Engineer: A tryptophan on a helix sits in the middle of this site on the FAD assembly factor SdhE, from a Gammaproteobacteria bacterium. The binder is an antibody Fv.

The target sequence: MQTQTRDFSRLYWQCRRGMLELDLLLQGFMERRYHLLTRPQQRAFEQLLATSDQLLLEYLMGRTVPIDTEVANIVQQIRKAAEDQG

The starting design: VH: QVQLVQSGAEVKKPGASVKVSCKASGYTFPYYFFNWMRQAPGQGLEWMGWIATRSGITTYADKFQGRVTFTLDTSISTAYMELSRLRSDDTAVYYCARYGHSEDTGEREVIWGQGTLVTVSS VL: DVVMTQSPLSLPVTLGQPASISCRSSQSLLQSNRKTLLHWYLQKPGQSPQLLIYEVSNRYSGVPDRFSGSGSGTDFTLKISRVEAEDVGVYYCMQESPDSTTFGQGTKLEIK

Predicted complex (target, then binder):
Amino acid sequence: MQTQTRDFSRLYWQCRRGMLELDLLLQGFMERRYHLLTRPQQRAFEQLLATSDQLLLEYLMGRTVPIDTEVANIVQQIRKAAEDQG
Amino acid sequence: QVQLVQSGAEVKKPGASVKVSCKASGYTFPYYFFNWMRQAPGQGLEWMGWIATRSGITTYADKFQGRVTFTLDTSISTAYMELSRLRSDDTAVYYCARYGHSEDTGEREVIWGQGTLVTVSS
Amino acid sequence: DVVMTQSPLSLPVTLGQPASISCRSSQSLLQSNRKTLLHWYLQKPGQSPQLLIYEVSNRYSGVPDRFSGSGSGTDFTLKISRVEAEDVGVYYCMQESPDSTTFGQGTKLEIK
């Protein structure tokens, strides 16, 4: 799906966290899954991206679960997508 | 070892276009962001935008929107910047810079090309 | 666009003495994720810019510890504790954002 909008590009850039593991997980998710998300799910992903790198890493490694259930769901989707990518 | 090698200097007339290449060596091309900057003679640096090598997603600075295009040829590890409808005030050294992570250490790595002088004169 | 203003623009320094360069942004650079993407570059004569400090205060790999960065919000400082001959060049601060990355005007450091 082509997604060259300014809003998508801004979010894609925000997936660059300065840690290789995070960058690969988040960029891959944006490419494959973001356009399949409902609007509430897209907002939850945007909320996740506003999280600090340390906490984001804790979420994506499964060490801590976000309190917001929509954000927790997005975390699980990102983790599952990474497993499918190998 | 890791280098960004840019194409050679160019002389162009107003109204023409220029395409600058930036070839990456010594690393895996698809994991980085390429930024393009320019520097007019005797002046400071100006950002033109970026392209993500993984996806081809781009952002252009507002000043250049509609005149600049970034492209990739991943088969030869090369990024391109094309600037159209050139004016004399587009005379500058154009730089590409790769933002990413070292394949060896995982730490932040920022590498700049050597620059390409583009001269626009009648 | 975020305007980055450097001071001074010309900085003659005696070898071995400290130097300080100020950078002010037209708006806060603190992002919602609490990052501040403010960086410092040195462009030595005839060379491409090279990164010195990233995200306010982190020294880039290979940068001597006589270089340090500090600041927050809109006001940032680069300090060199003891200037050496190899430090000559033009220093730029840069704020990084997805659609409006900007540089300061540059500070030319010269040995007196």
């Amino acid at each position: 799906m082509q997604t060259q909008t300014r809003d998508f590009s801004r979010l894609y850039w925000q997936c660059r966290r300065g840690m290789l593991e995070l960058d690969l997980l988040l960029q891959g998710f944006m490419e494959r899954r973001y356009h399949l998300l409902t609007r509430p799910q897209q907002r939850a992903f945007e909320q996740l991206l506003a999280t600090s790198d340390q906490l984001l890493l804790e979420y994506l490694m499964g060490r801590t679960v976000p309190i917001d259930t929509e954000v927790a769901n997005i975390v699980q989707q990102i983790r599952k997508a990474a497993e499918d990518q190998g | 070892q890791v280098q960004l090698v840019q194409s050679g200097a160019e002389v162009k007339k107003p109204g023409a276009s220029v395409k600058v290449s930036c070839k990456a060596s010594g690393y895996t091309f698809p994991y980085y962001f390429f930024n393009w900057m320019r520097q007019a003679p005797g002046q400071g640096l100006e950002w033109m935008g970026w392209i993500a090598t993984r996806s081809g997603i781009t952002t252009y600075a507002d000043k250049f929107q509609g005149r600049v295009t970034f492209t990739l040829d991943t088969s030869i590890s090369t990024a391109y910047m094309e600037l159209s409808r050139l004016r004399s005030d587009d005379t500058a050294v154009y730089y590409c810079a790769r933002y990413g992570h070292s394949e060896d250490t995982g730490e932040r790595e920022v590498i700049w090309g050597q620059g390409t002088l583009v001269t626009v004169s009648s | 666009d975020v305007v980055m203003t450097q001071s001074p623009l010309s900085l003659p320094v005696t070898l071995g003495q400290p130097a300080s360069i100020s950078c002010r942004s037209s708006q806060s650079l603190l992002q919602s994720n609490r990052k501040t993407l403010l960086h410092w570059y040195l462009q030595k004569p005839g060379q491409s810019p090279q990164l010195l400090i990233y995200e306010v205060s982190n020294r880039y790999s290979g940068v001597p510890d006589r270089f340090s960065g500090s600041g927050s919000g809109t006001d940032f400082t680069l300090k060199i504790s003891r200037v050496e001959a190899e430090d000559v060049g033009v220093y730029y601060c840069m704020q990084e954002s997805p659609d409006s990355t900007t540089f300061g005007q540059g500070t030319k450091l010269e040995i007196k």

Analyst: Every structure and shift in binding here comes from a computational model of the interface, and none is measured. HC and LC mark the binder's heavy and light chains, each numbered sequentially. Each variant is built on, and compared with, the best design so far, called the template.

Engineer: Does HC Trp50Met reduce the binder's affinity for the target?

Analyst: Yes, it is predicted to reduce it. HC Trp50, in CDR-H2, lies against that central tryptophan, target Trp13. The methionine variant has no reliable pose, so I can only infer that a thin, flexible side chain replaces the broad ring poorly. HC Trp50 stays.

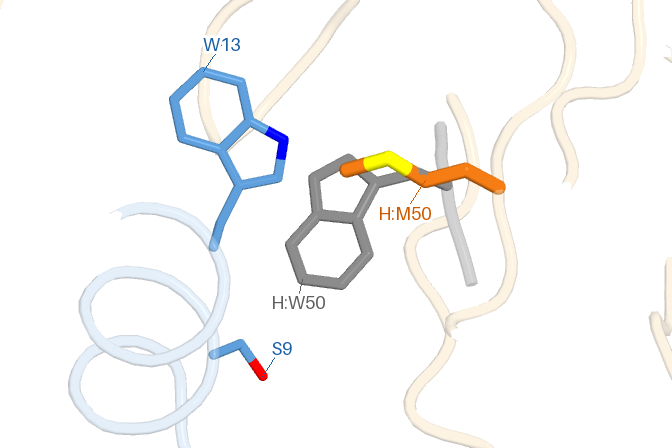
HC Trp50Met is shown with the old side chain in gray, the new one in orange, and target Ser9 and Trp13 in blue. In every panel, a dashed line is a polar contact in that particular model; some don't hold up in repeat predictions, and the text doesn't count them.

Engineer: True or false: the LC Thr101Ser variant would outperform the template.

Analyst: False, the two are expected to tie. Neither residue at this CDR-L3 position keeps a steady contact with the target. Elsewhere, HC Tyr31 loses its packing with target Leu24, and HC Ala52 with target Tyr12, at no evident cost. The template keeps threonine.

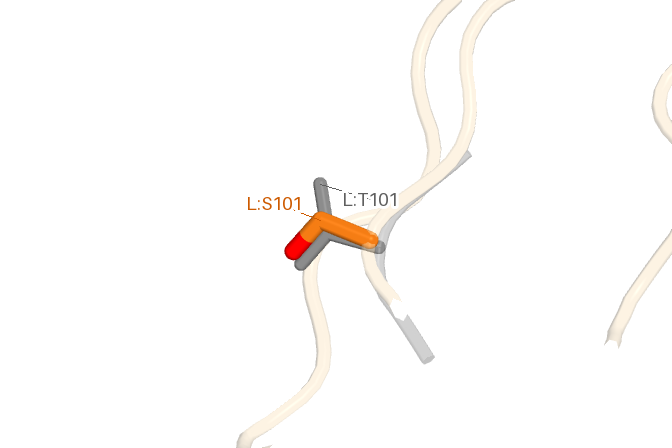
LC Thr101Ser is shown with no target residue near enough to draw.

Engineer: In terms of binding, is LC Glu96Trp an improvement or a regression?

Analyst: A large predicted regression. LC Glu96, in CDR-L3, rests against target Trp13 and forms a salt bridge with target Arg16. The variant cannot be placed with confidence. Tryptophan removes the negative charge and adds considerable bulk, and both probably count against it. Glutamate stays.

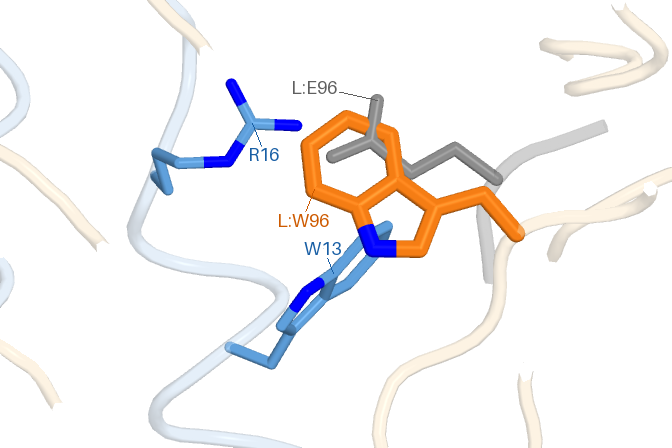
LC Glu96Trp is shown beside target Trp13 and Arg16.

Engineer: Can you tell me whether HC Ile57Val improves or worsens binding?

Analyst: Neither; it looks neutral in the model. HC Ile57, in CDR-H2, sits against target Phe8, Ser9 and Tyr12 along a helix. Valine is one carbon smaller but still branched and nonpolar, and it reaches the same residues. With no gain, isoleucine remains.

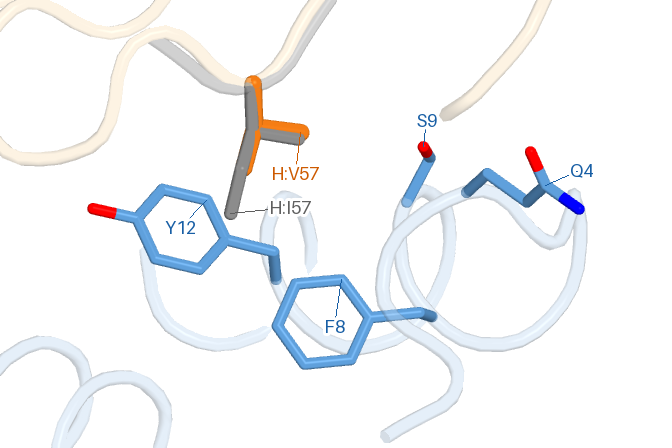
HC Ile57Val is shown with target Gln4, Phe8, Ser9 and Tyr12.

Engineer: I'm tempted to drop LC Ser32Val from the panel. Would that mean missing a better binder?

Analyst: No, it is predicted to bind about the same. Serine and valine alike only graze target Ala50 from CDR-L1. Elsewhere, the hydrogen bond from HC His101 to the backbone of target Met19 disappears without a clear penalty. The change is not carried forward.

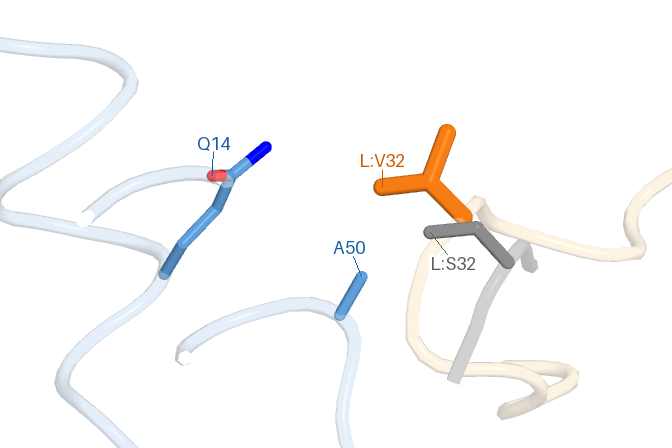
LC Ser32Val is shown near target Gln14 and Ala50.

Engineer: Does HC Ile57Asn reduce affinity?

Analyst: Yes, computed affinity falls. There is no trustworthy pose to compare with isoleucine's contacts on target Phe8, Ser9 and Tyr12. Since the smaller valine is tolerated, the likely problem is polarity: an amide gives up favorable contact with water to sit against a largely aromatic patch. Isoleucine stays.

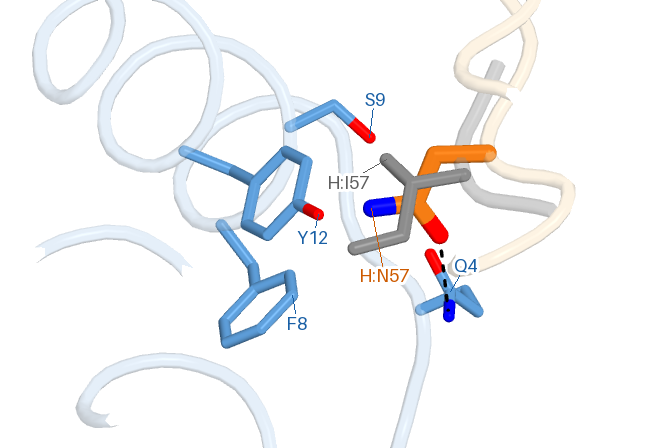
HC Ile57Asn is shown with target Gln4, Phe8, Ser9 and Tyr12.

Engineer: True or false: LC Leu37Phe would bind better than the template.

Analyst: False, the prediction is a tie. Both side chains meet target Trp13 from CDR-L1. With phenylalanine, hydrogen bonds to the target backbone are lost, from HC His101 to Met19 and from LC Lys35 to Arg17. The ring seems to fit without offering a net advantage, so leucine remains.

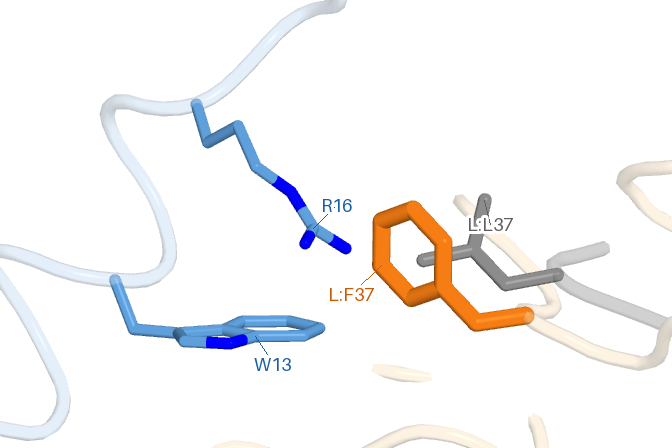
LC Leu37Phe is shown beside target Trp13 and Arg16.

Engineer: Is the LC Glu96Tyr variant an improvement or a regression?

Analyst: A regression in modelled binding. The variant settles into no dependable pose, so its contacts are unknown. Tyrosine can form hydrogen bonds, but it cannot reproduce glutamate's salt bridge with target Arg16, which plausibly explains the loss. The template is unchanged.

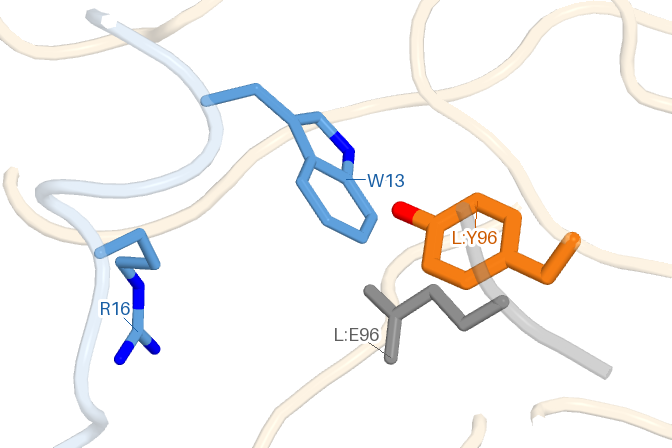
LC Glu96Tyr is shown beside target Trp13 and Arg16.

Engineer: Can you tell me whether HC His101Tyr improves or worsens binding?

Analyst: It improves predicted binding. HC His101, in CDR-H3, lies against target Gly18, Met19 and Leu20 and hydrogen-bonds to the backbone of the first two. Tyrosine keeps that packing and the Gly18 bond, though the Met19 bond is absent here. It also reaches target Asp23, adding packing and a hydrogen bond. A longer side chain whose hydroxyl can donate to a carboxylate is the likely advantage. This variant becomes the template.

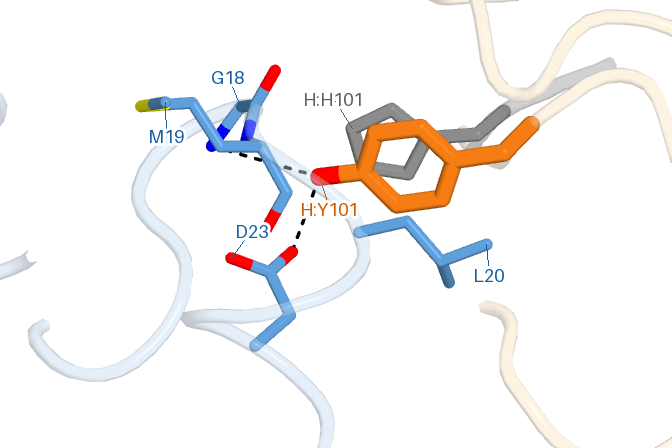
HC His101Tyr is shown with target Gly18, Met19, Leu20 and Asp23.

Engineer: If I drop HC Arg54Trp from the panel, do I miss a better binder?

Analyst: No, drop it; predicted binding declines sharply. HC Arg54, in CDR-H2, lies against target Glu31 and forms a salt bridge with it. The tryptophan variant yields no convincing pose. It gives up that charge pairing, but the bulky double ring may also simply fit badly, and this variant cannot separate the two effects.

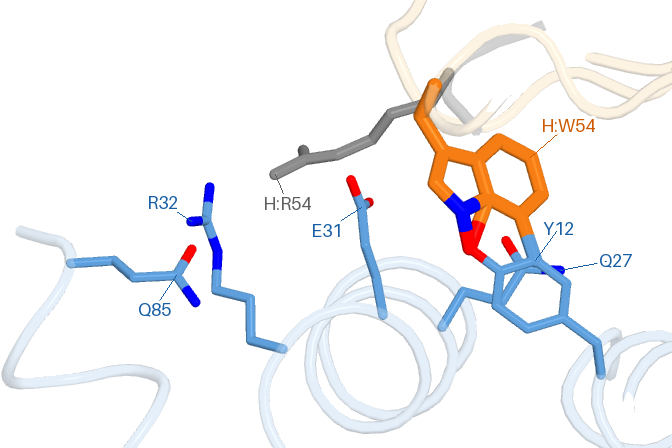
HC Arg54Trp is shown with target residues including Tyr12, Gln27, Glu31 and Arg32.

Engineer: Does HC Tyr32Ala reduce the binder's affinity?

Analyst: No, it raises the computed affinity. Neither tyrosine nor alanine at this CDR-H1 position touches the target consistently, so the contacts do not explain the gain. Removing the ring might let the loop settle differently, but that is conjecture. The template now carries HC Tyr32Ala/His101Tyr.

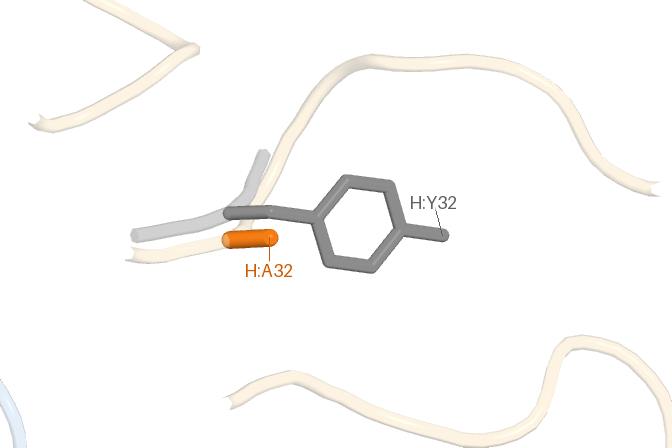
HC Tyr32Ala is shown with no target residue near enough to draw.

Engineer: True or false: LC Glu96Thr would outperform this template.

Analyst: False, it is expected to underperform. Threonine preserves the contact with target Trp13 but loses the salt bridge to target Arg16. Because a small neutral residue also does worse, bulk alone is unlikely to explain the losses at this position. Glutamate stays.

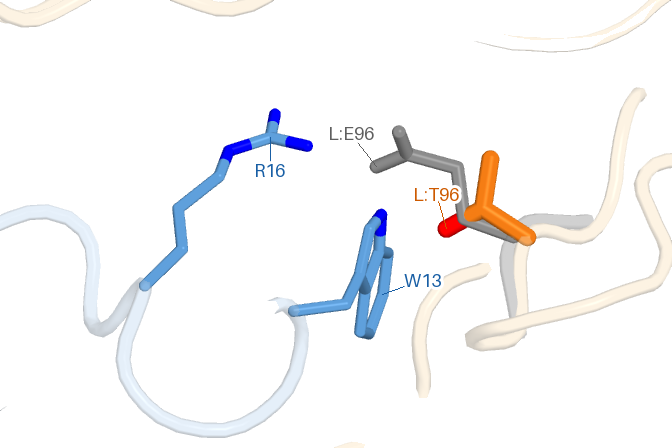
LC Glu96Thr is shown beside target Trp13 and Arg16.

Engineer: On the current template, is LC Glu96Tyr an improvement or a regression?

Analyst: A predicted regression again, this time with a readable pose. Tyrosine lies against target Trp13 and Arg16 and hydrogen-bonds to that arginine, while HC Trp50 gains contact with target Ser9. These additions apparently fail to repay the lost salt bridge, so more contacts need not mean a better interface. The template keeps glutamate.

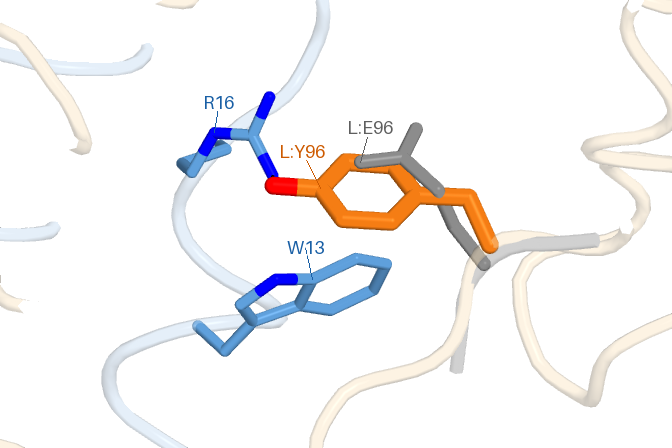
LC Glu96Tyr is shown with target Trp13 and Arg16.

Engineer: Does HC Ser55Pro improve or worsen binding?

Analyst: It improves it in the model. HC Ser55, in CDR-H2, touches target Tyr12 and Glu31 and hydrogen-bonds to that tyrosine. Proline retains only the Tyr12 packing, but other residues gain. The backbone of HC Arg54 now hydrogen-bonds to target Tyr12, HC Tyr31 hydrogen-bonds to target Glu31, and HC Phe29 meets target Leu24. Proline restricts the backbone, so it may hold the loop in a shape that seats its neighbors better. The change joins the template.

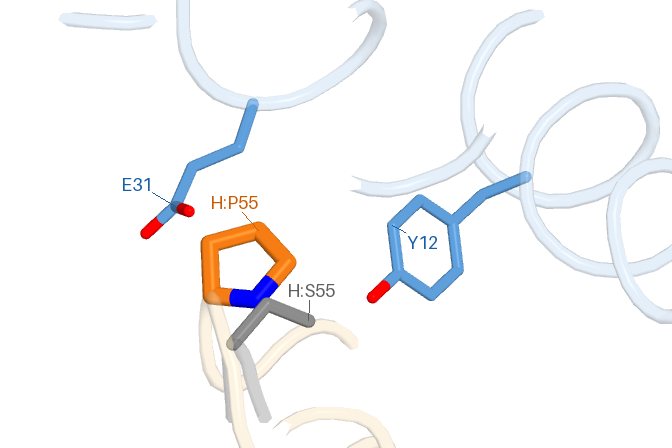
HC Ser55Pro is shown with target Tyr12 and Glu31.

Engineer: I'm tempted to leave out HC Arg54Phe. Would that mean missing a better binder?

Analyst: No, its predicted binding is about the same. Arginine's salt bridge with target Glu31 and its backbone hydrogen bond to target Tyr12 are lost, while phenylalanine nestles against target Phe8, Tyr12 and Glu31. Aromatic packing seems to compensate. That points toward size or shape as tryptophan's problem here, although the template differs between the two variants. Arginine stays.

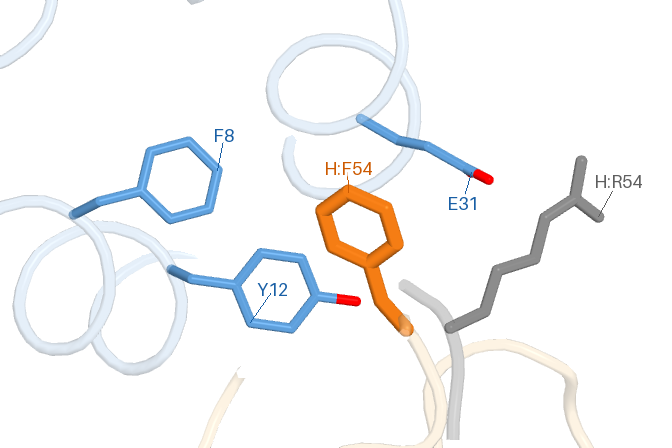
HC Arg54Phe is shown with target Phe8, Tyr12 and Glu31.

Engineer: Which design comes out best overall?

Analyst: The one carrying HC Tyr32Ala/Ser55Pro/His101Tyr, with the light chain unchanged. It is predicted to bind far better than the start, and its interface is modelled with confidence.

Its sequence: VH: QVQLVQSGAEVKKPGASVKVSCKASGYTFPYAFFNWMRQAPGQGLEWMGWIATRPGITTYADKFQGRVTFTLDTSISTAYMELSRLRSDDTAVYYCARYGYSEDTGEREVIWGQGTLVTVSS VL: DVVMTQSPLSLPVTLGQPASISCRSSQSLLQSNRKTLLHWYLQKPGQSPQLLIYEVSNRYSGVPDRFSGSGSGTDFTLKISRVEAEDVGVYYCMQESPDSTTFGQGTKLEIK

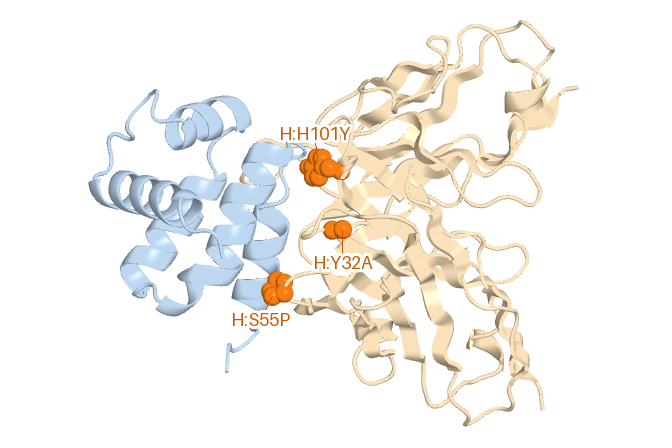
The whole final complex is shown with the target in pale blue, the binder in pale orange, and the side chains that differ from the start as orange spheres.

Engineer: So what does this target want from a binder?

Analyst: The predictions favor aromatic and nonpolar side chains around target Tyr12 and Trp13, supplied by HC Phe33, HC Trp50, HC Ile57, LC Leu37 and LC Pro98. HC position 50 prefers tryptophan to methionine. HC position 57 accepts isoleucine or valine but does worse with asparagine, and LC position 37 takes leucine or phenylalanine.

Beside that patch, they favor a negative charge facing target Arg16: LC Glu96 beats tryptophan, tyrosine and threonine. LC Asp99 also pairs with target Arg6 and Arg10, and LC Lys35 with target Asp53, though no variant changes those positions.

They also favor tyrosine at HC position 101 to reach target Asp23, proline at HC position 55 against target Tyr12, and alanine over tyrosine at HC position 32, for reasons the contacts leave open. HC position 54 can use either arginine's charge or phenylalanine's packing. The changes most worth avoiding are tryptophan there and at LC position 96, which bring the largest predicted losses.